The target is a YbjN domain-containing protein from Chloroflexota, possibly a single domain of it.

Target sequence: MIQTYFNQLEAAFAQFTAVSFVLESAIHLEPRPGNQGYVYGTVVFTDQSRFFFREYLDVAAGKIEKLMYTYHYQDAANQLLFRYDNAQHKPALLFLEHKHIGDTDIIQADAPVLSEVLLEIAQMREWV

Starting nanobody (VHH), numbered sequentially along the chain: QVQLQESGGGLVQAGGSLRLSCVASGRTSGLETFVWFRQAPGKERKFVAAILLQLPYYAESVKGRFTISRDNAKNTVHLQMNSLKPEDTAVYYCHSYDGRYDERYWGKGTQVTVSS

Modelled complex:
Amino acid sequence: MIQTYFNQLEAAFAQFTAVSFVLESAIHLEPRPGNQGYVYGTVVFTDQSRFFFREYLDVAAGKIEKLMYTYHYQDAANQLLFRYDNAQHKPALLFLEHKHIGDTDIIQADAPVLSEVLLEIAQMREWV
Amino acid sequence: QVQLQESGGGLVQAGGSLRLSCVASGRTSGLETFVWFRQAPGKERKFVAAILLQLPYYAESVKGRFTISRDNAKNTVHLQMNSLKPEDTAVYYCHSYDGRYDERYWGKGTQVTVSS
Repeated sequence: MIQTYFNQLEAAFAQFTAVSFVLESAIHLEPRPGNQGYVYGTVVFTDQSRFFFREYLDVAAGKIEKLMYTYHYQDAANQLLFRYDNAQHKPALLFLEHKHIGDTDIIQADAPVLSEVLLEIAQMREWV
Repeated sequence: QVQLQESGGGLVQAGGSLRLSCVASGRTSGLETFVWFRQAPGKERKFVAAILLQLPYYAESVKGRFTISRDNAKNTVHLQMNSLKPEDTAVYYCHSYDGRYDERYWGKGTQVTVSS
């Protein structure tokens, strides 16, 4: 159910963000009508890079579906380092789920899990 | 300063098990992350498993077969490797990050060889 997913997501976020290379973090989880949910959060890291994410969720047939998501990581100068999302683009992409690498490169990428994106950031910055 | 020392590598047949250890010594109180990487000859170093505080993470290729654990009292991290495959053959390195000093430490590595 949506609340179980929220609990798991909040626990994973809290455990990751307890490390000393995280300066600030916040997460917000909002149940929505129609078995839907919305979660969003932010992390500020010690190098002043920033992470933002959101997940717009539906529960259908006992399964969680991410209807829309963004996982966005940028440097201290607000330049995009990478972003996973499933937003529509112009021109249309051959694939809905994709990853931006910097400002110009886009590749196919399945919807990630929050903990995997957080780990990717830590690896990119050699904290892990 | 911190020193990391790996041990437990060796030669094992496919399907076998090994347990690696990484012992941290010196000024260890700021170490929050421990990571196992591996490097096969002629290839880049690859992530295997990490433990951040007490939360483990695994590369997809080892999930279900390897288990990382940490003994804070002994400043030791272990990697239990089960169901080993020839593609697991590599030098395994221990890595840690000290967030208080923004310092990164590497061990010298331990060789794991899995024969077919």

All structures and outcomes here are computed rather than measured, with each sequence change judged from a model of the interface.

The first candidate combines Glu32→Asp, Gln54→Arg, Tyr57→Leu and Arg104→Pro, and is predicted to bind far worse than the starting design. In the starting nanobody, Glu32 in CDR1 lies against the target's Val19 and Ser20 and hydrogen-bonds to the serine. Tyr57 in CDR2 rests on target Leu119, and Arg104 in CDR3 bonds to the backbone of target Arg125 and Glu126, while Gln54 has no consistent partner. The candidate cannot be placed reliably on the target, so no single substitution can be blamed.

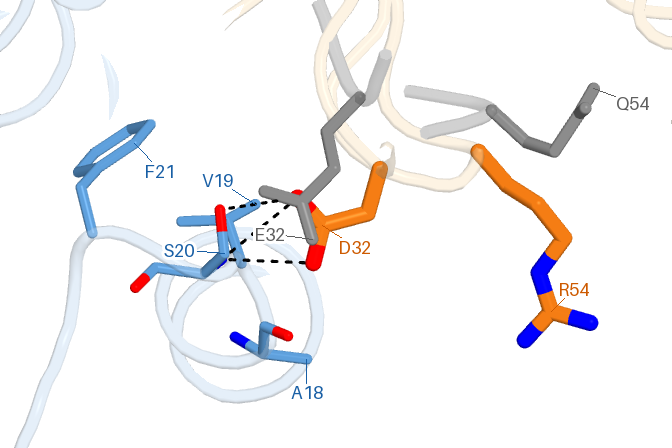
Glu32→Asp and Gln54→Arg near target Ala18, Val19, Ser20 and Phe21, with old side chains in gray, new ones in orange and target residues in blue. Only one of the repeated predictions is pictured each time, with dashes for its possible hydrogen bonds; only those that persist from model to model count as bonds in the text.

With Tyr57→Leu alone, the predicted effect is again strongly negative, and the binding mode becomes uncertain. Leucine is still hydrophobic but lacks tyrosine's reach, ring and hydroxyl. The starting interface may depend on that larger side chain meeting Leu119 on the target's helix.

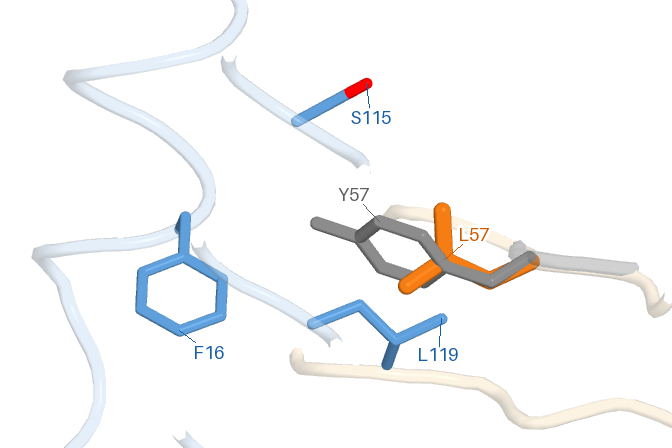
Tyr57→Leu laid onto the earlier design's pose, beside target Phe16, Ser115 and Leu119.

Thr33→Asn, in CDR1, is predicted to bind worse. The threonine hydrogen-bonds to the backbone of target Trp127, whereas asparagine only grazes that residue and target Phe21. A more polar side chain without threonine's methyl group may be a poorer match for these aromatic neighbours.

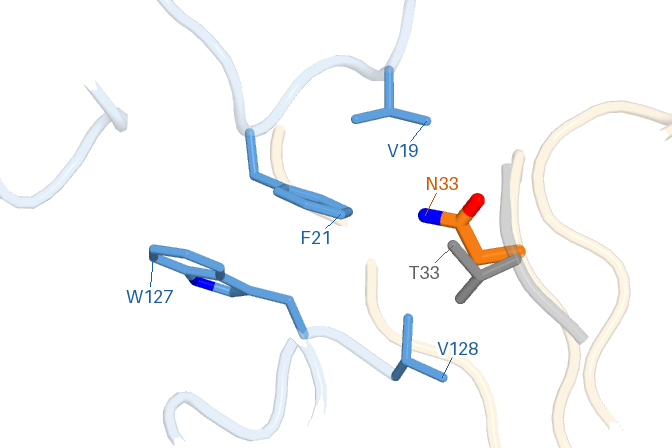
Thr33→Asn among target Val19, Phe21, Trp127 and Val128.

Arg104→Tyr leaves predicted binding essentially unchanged. Tyrosine keeps the arginine's hydrogen bond to the backbone of target Arg125 and still leans on Glu126, though it no longer bonds to the latter's backbone. The binder's framework residue Phe47 also loses touch with target Gln123. A positive charge at position 104 therefore seems dispensable, even beside a glutamate. The starting design remains the best design so far.

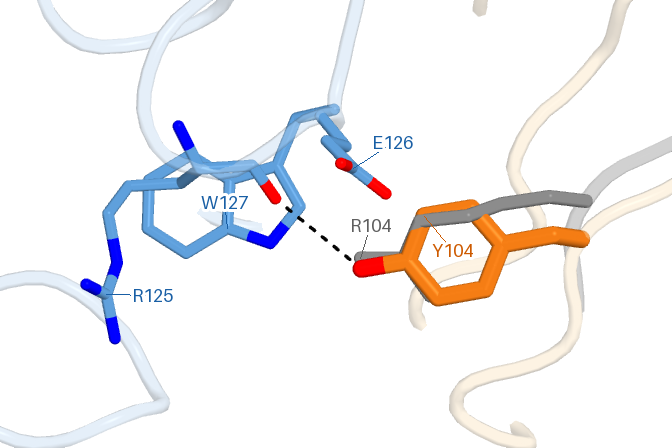
Arg104→Tyr beside target Arg125, Glu126 and Trp127.

For Thr33→Phe, the predicted effect is large and negative. The model finds no dependable arrangement for the complex. Phenylalanine cannot supply a side-chain hydrogen bond to the backbone of target Trp127, and its ring may be too bulky for the space threonine occupies.

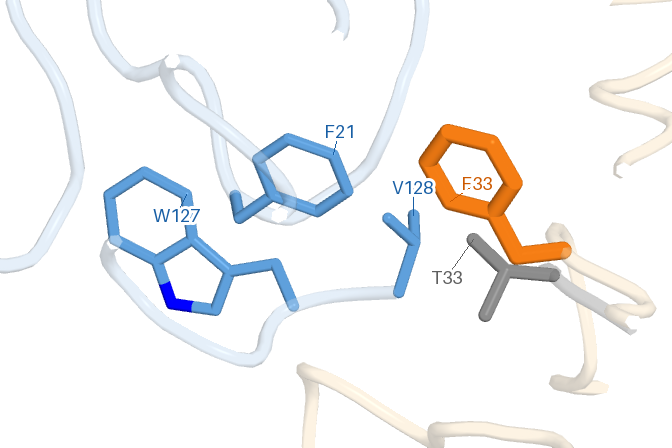
Thr33→Phe near target Phe21, Trp127 and Val128.

The candidate with Leu52→Ile, in CDR2, is predicted to bind better. Both side chains touch target Phe16 and Val128, but the binder's Thr33 now reaches Val128 as well. Isoleucine has the same size and hydrophobicity as leucine and branches closer to the backbone, which may let this nonpolar patch fit together more snugly. The substitution is carried forward in the best design so far.

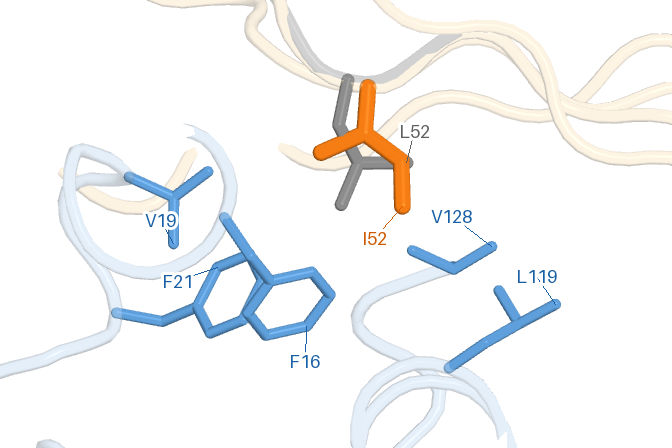
Leu52→Ile among target Phe16, Val19, Phe21, Leu119 and Val128.

Tyr97→Thr, in CDR3, has a negative predicted effect. The tyrosine lies against both Phe21 and Trp127 of the target and hydrogen-bonds to the tryptophan. Threonine still touches Trp127 and bonds to its backbone, but loses Phe21. New contacts from binder Tyr57 to target Ser115, and from the backbone of binder Arg100 to target Ser20, do not compensate. The site appears to favor a side chain large enough to span both aromatic residues.

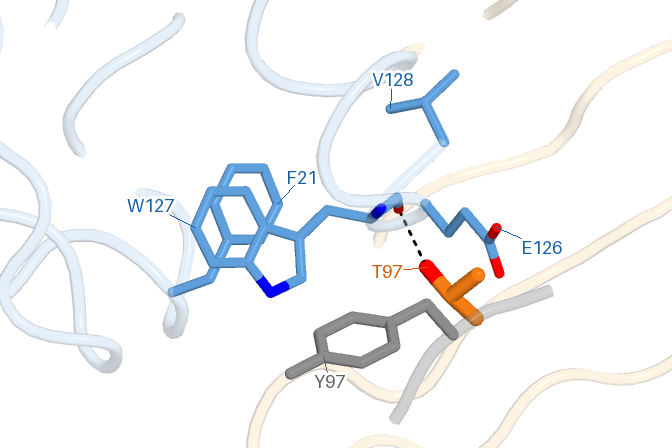
Tyr97→Thr beside target Phe21, Glu126, Trp127 and Val128.

Leu53→Gly, in CDR2, is predicted to bind worse. Leucine covers Ala18 and Val19 in a target loop, while glycine retains only a faint contact with Val19. Removing the side chain gives up that packing with nothing in exchange, and may also loosen the binder's loop.

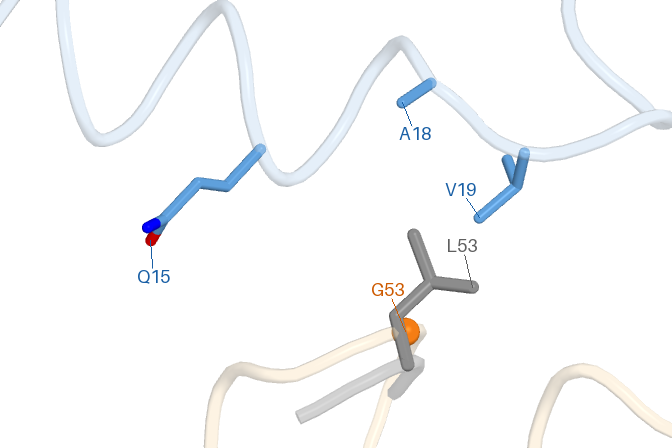
Leu53→Gly near target Gln15, Ala18 and Val19.

With Thr33→Ile, the predicted effect is about neutral. Threonine's bond to the backbone of target Trp127 and its contact with Val128 give way to nonpolar contacts with Val19 and Phe21. Binder Ile52 also gains target Val19, while binder Arg104 stops resting against target Glu126. The hydrogen bond is apparently replaceable when another branched side chain finds packing instead. The substitution is not kept.

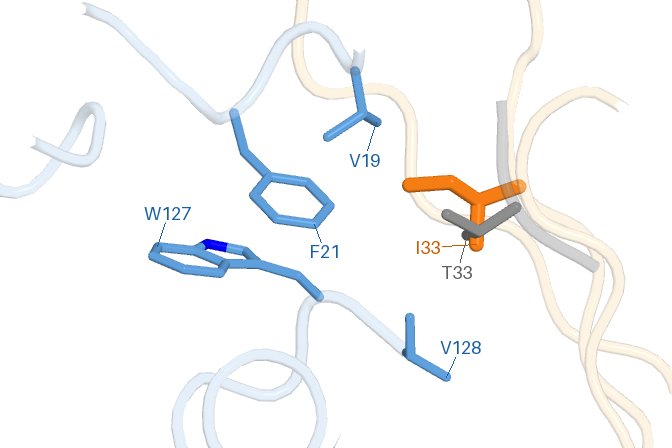
Thr33→Ile among target Val19, Phe21, Trp127 and Val128.

Together, Glu32→Pro, Leu53→Tyr, Leu55→Arg and Gly99→Lys are predicted to bind much worse. The candidate has no well-defined position on the target. Proline cannot reproduce Glu32's hydrogen bonds to target Ser20, and tyrosine adds bulk where Leu53 meets target Ala18 and Val19. Positive charges replace both Leu55, which contacts target Gln15, and Gly99, which just brushes Ser20. Any of these could contribute.

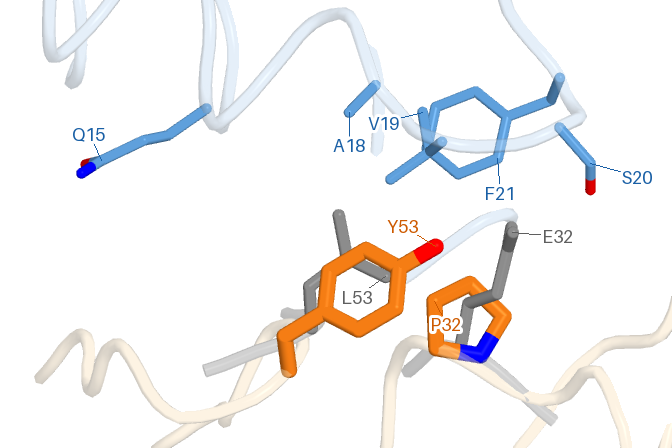
Glu32→Pro and Leu53→Tyr laid onto the earlier design's pose, near target Gln15, Ala18, Val19, Ser20 and Phe21.

Arg100→Leu, in CDR3, has a strongly negative predicted effect. The arginine has no lasting contact with the target, yet without it the model cannot settle on a binding mode. The contacts do not explain this result, although an influence on loop shape or overall charge is possible.

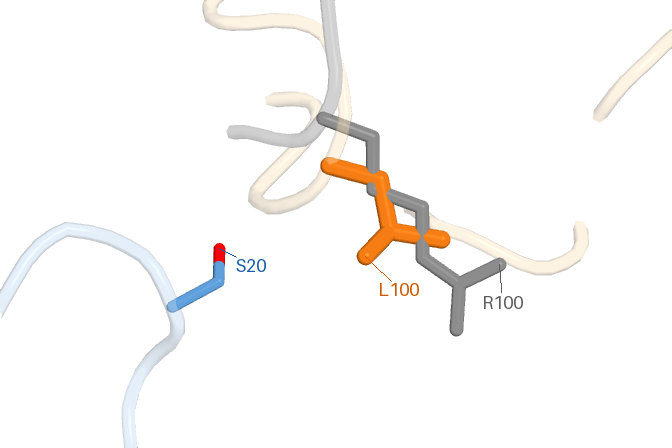
Arg100→Leu laid onto the earlier design's pose, near target Ser20.

The candidate with Leu53→Asn is predicted to bind far better. In place of leucine's packing against target Ala18 and Val19, asparagine hydrogen-bonds to the backbone of Gln15 and Ala18. Its neighbours engage too: the backbone of binder Gln54 bonds to target Gln15, and binder Leu55 reaches target Ala12. Binder Thr33 trades its bond to target Trp127 for contact with Phe21.

Where a helix gives way to a loop, as the target's does here, backbone groups are often left available for hydrogen bonding. A short amide side chain suits them and probably anchors CDR2, as glycine could not. This becomes the best design so far, carrying Ile52 and Asn53.

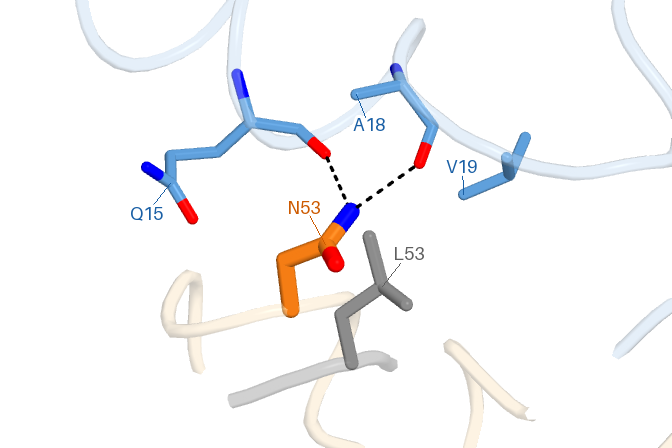
Leu53→Asn beside target Gln15, Ala18 and Val19.

Thr33→Asn, tried on this new background, is predicted to bind far worse. Asparagine gives up threonine's contact with target Phe21 and bonds to the backbone of Trp127, while binder Phe47 and His95 pick up target Gln123 and Val128. Meanwhile, binder Ile52 loses target Phe16, Gln54 loses its bond to target Gln15, and Leu55 loses target Ala12. The binder seems to shift toward the target's C-terminal end at the expense of the more valuable CDR2 contacts.

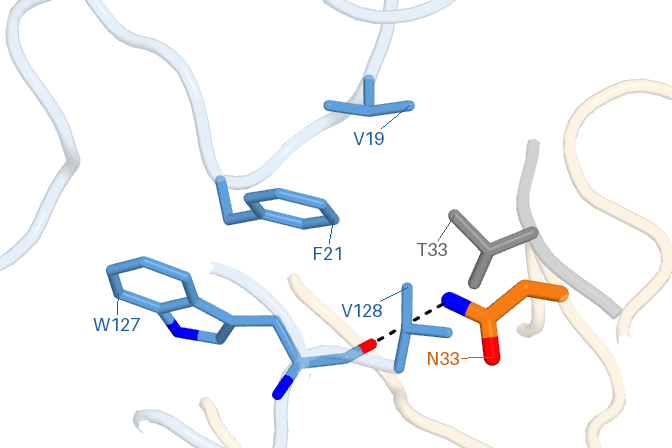
Thr33→Asn in the design carrying Ile52 and Asn53, with target Val19, Phe21, Trp127 and Val128.

The next candidate combines Glu32→Asp, Thr33→Asn, Tyr57→Leu and Arg104→His, and its predicted effect is positive. Asp32 preserves the glutamate's contact with target Val19 and its hydrogen bonding to Ser20. Leu57 lies against target Phe16, Ser115 and Leu119 as tyrosine did, without the bond to the Ser115 backbone. Asn33 only skims target Phe21, Trp127 and Val128, and His104 gives up arginine's backbone bonds for a marginal contact with target Glu126.

These contacts do not account for the gain, and no one substitution can take the credit. Asn33 and Leu57 were each unfavorable alone on earlier backgrounds, so their effects evidently depend on context. Perhaps a CDR2 anchored by Asn53 no longer needs the tyrosine. All four substitutions are carried forward in the best design so far.

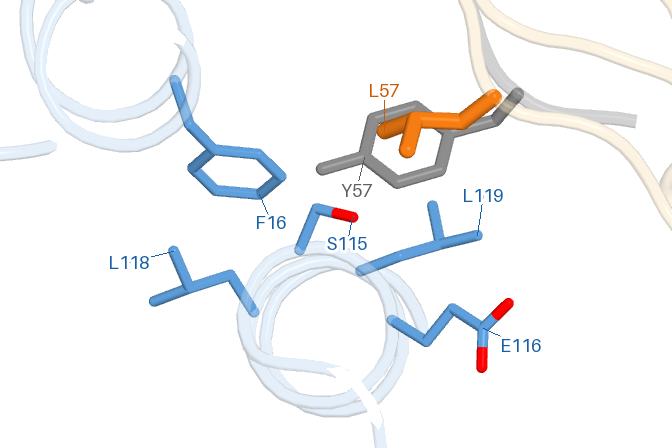
Tyr57→Leu beside target Phe16, Ser115, Glu116, Leu118 and Leu119.

Leu57→Trp is predicted to bind worse. Tryptophan touches the same target residues, Phe16, Ser115 and Leu119, and adds a hydrogen bond to the Ser115 backbone. Binder Asn33 also settles against target Val128, but binder Leu55 loses target Phe16. The double ring may displace neighbouring CDR2 packing, costing more than the added bond returns.

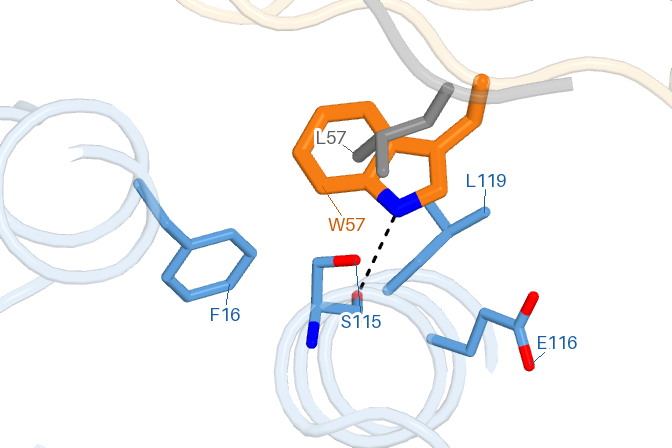
Leu57→Trp beside target Phe16, Ser115, Glu116 and Leu119.

For Ile52→Val, Asn53→Val, Gly99→Lys and Arg100→His together, the predicted effect is strongly negative. No reliable model of the complex emerges. Valine shortens the side chain that meets target Phe16 from position 52, and at position 53 it cannot make asparagine's bonds to target Gln15 and Ala18. The CDR3 substitutions alter Gly99, whose backbone bonds to target Ser20, and Arg100, which lightly touches that serine. Losing Asn53 is a plausible cause, but its share cannot be separated from the others.

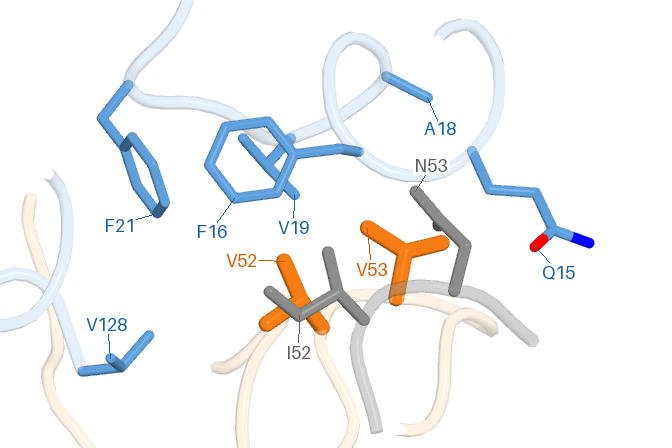
Ile52→Val and Asn53→Val among target Gln15, Phe16, Ala18, Val19, Phe21 and Val128.

The best design overall carries Glu32→Asp, Thr33→Asn, Leu52→Ile, Leu53→Asn, Tyr57→Leu and Arg104→His. It is predicted to bind far better than the starting nanobody, and its interface is modelled with confidence.

Final sequence: QVQLQESGGGLVQAGGSLRLSCVASGRTSGLDNFVWFRQAPGKERKFVAAIINQLPLYAESVKGRFTISRDNAKNTVHLQMNSLKPEDTAVYYCHSYDGRYDEHYWGKGTQVTVSS

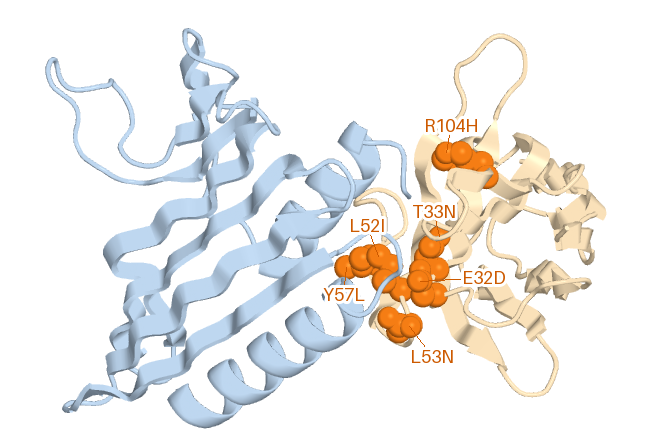
The whole final complex, with the target in pale blue, the binder in pale orange and side chains that differ from the start as orange spheres.

Against this target, the predictions favor hydrogen bonds to exposed backbone, flanked by well-fitted hydrophobic side chains. The clearest preference is for asparagine at binder position 53, bonding to target Gln15 and Ala18 with support from the binder's Gln54 backbone. Around it, Ile52, Leu55 and Leu57 share the target's Phe16, with Leu57 extending to Ser115 and Leu119. Position 97 favors an aromatic side chain that spans target Phe21 and Trp127.

An acidic residue at binder position 32 and the backbone of Gly99 hold target Ser20, though neither position was varied alone. The final model also pairs binder Val35 with target Val128, Phe47 with target Leu119, and Lys63 with target Glu116 in a salt bridge, all untested by substitution. Binder position 104 appears not to need a positive charge.

The predictions disfavor phenylalanine at binder position 33, glycine at 53, tryptophan at 57, threonine at 97 and leucine in place of Arg100. Asn33 and Leu57 are supported only within the combination that introduced them successfully, and an added hydrogen bond is not expected to help if it disturbs the CDR2 packing around target Phe16.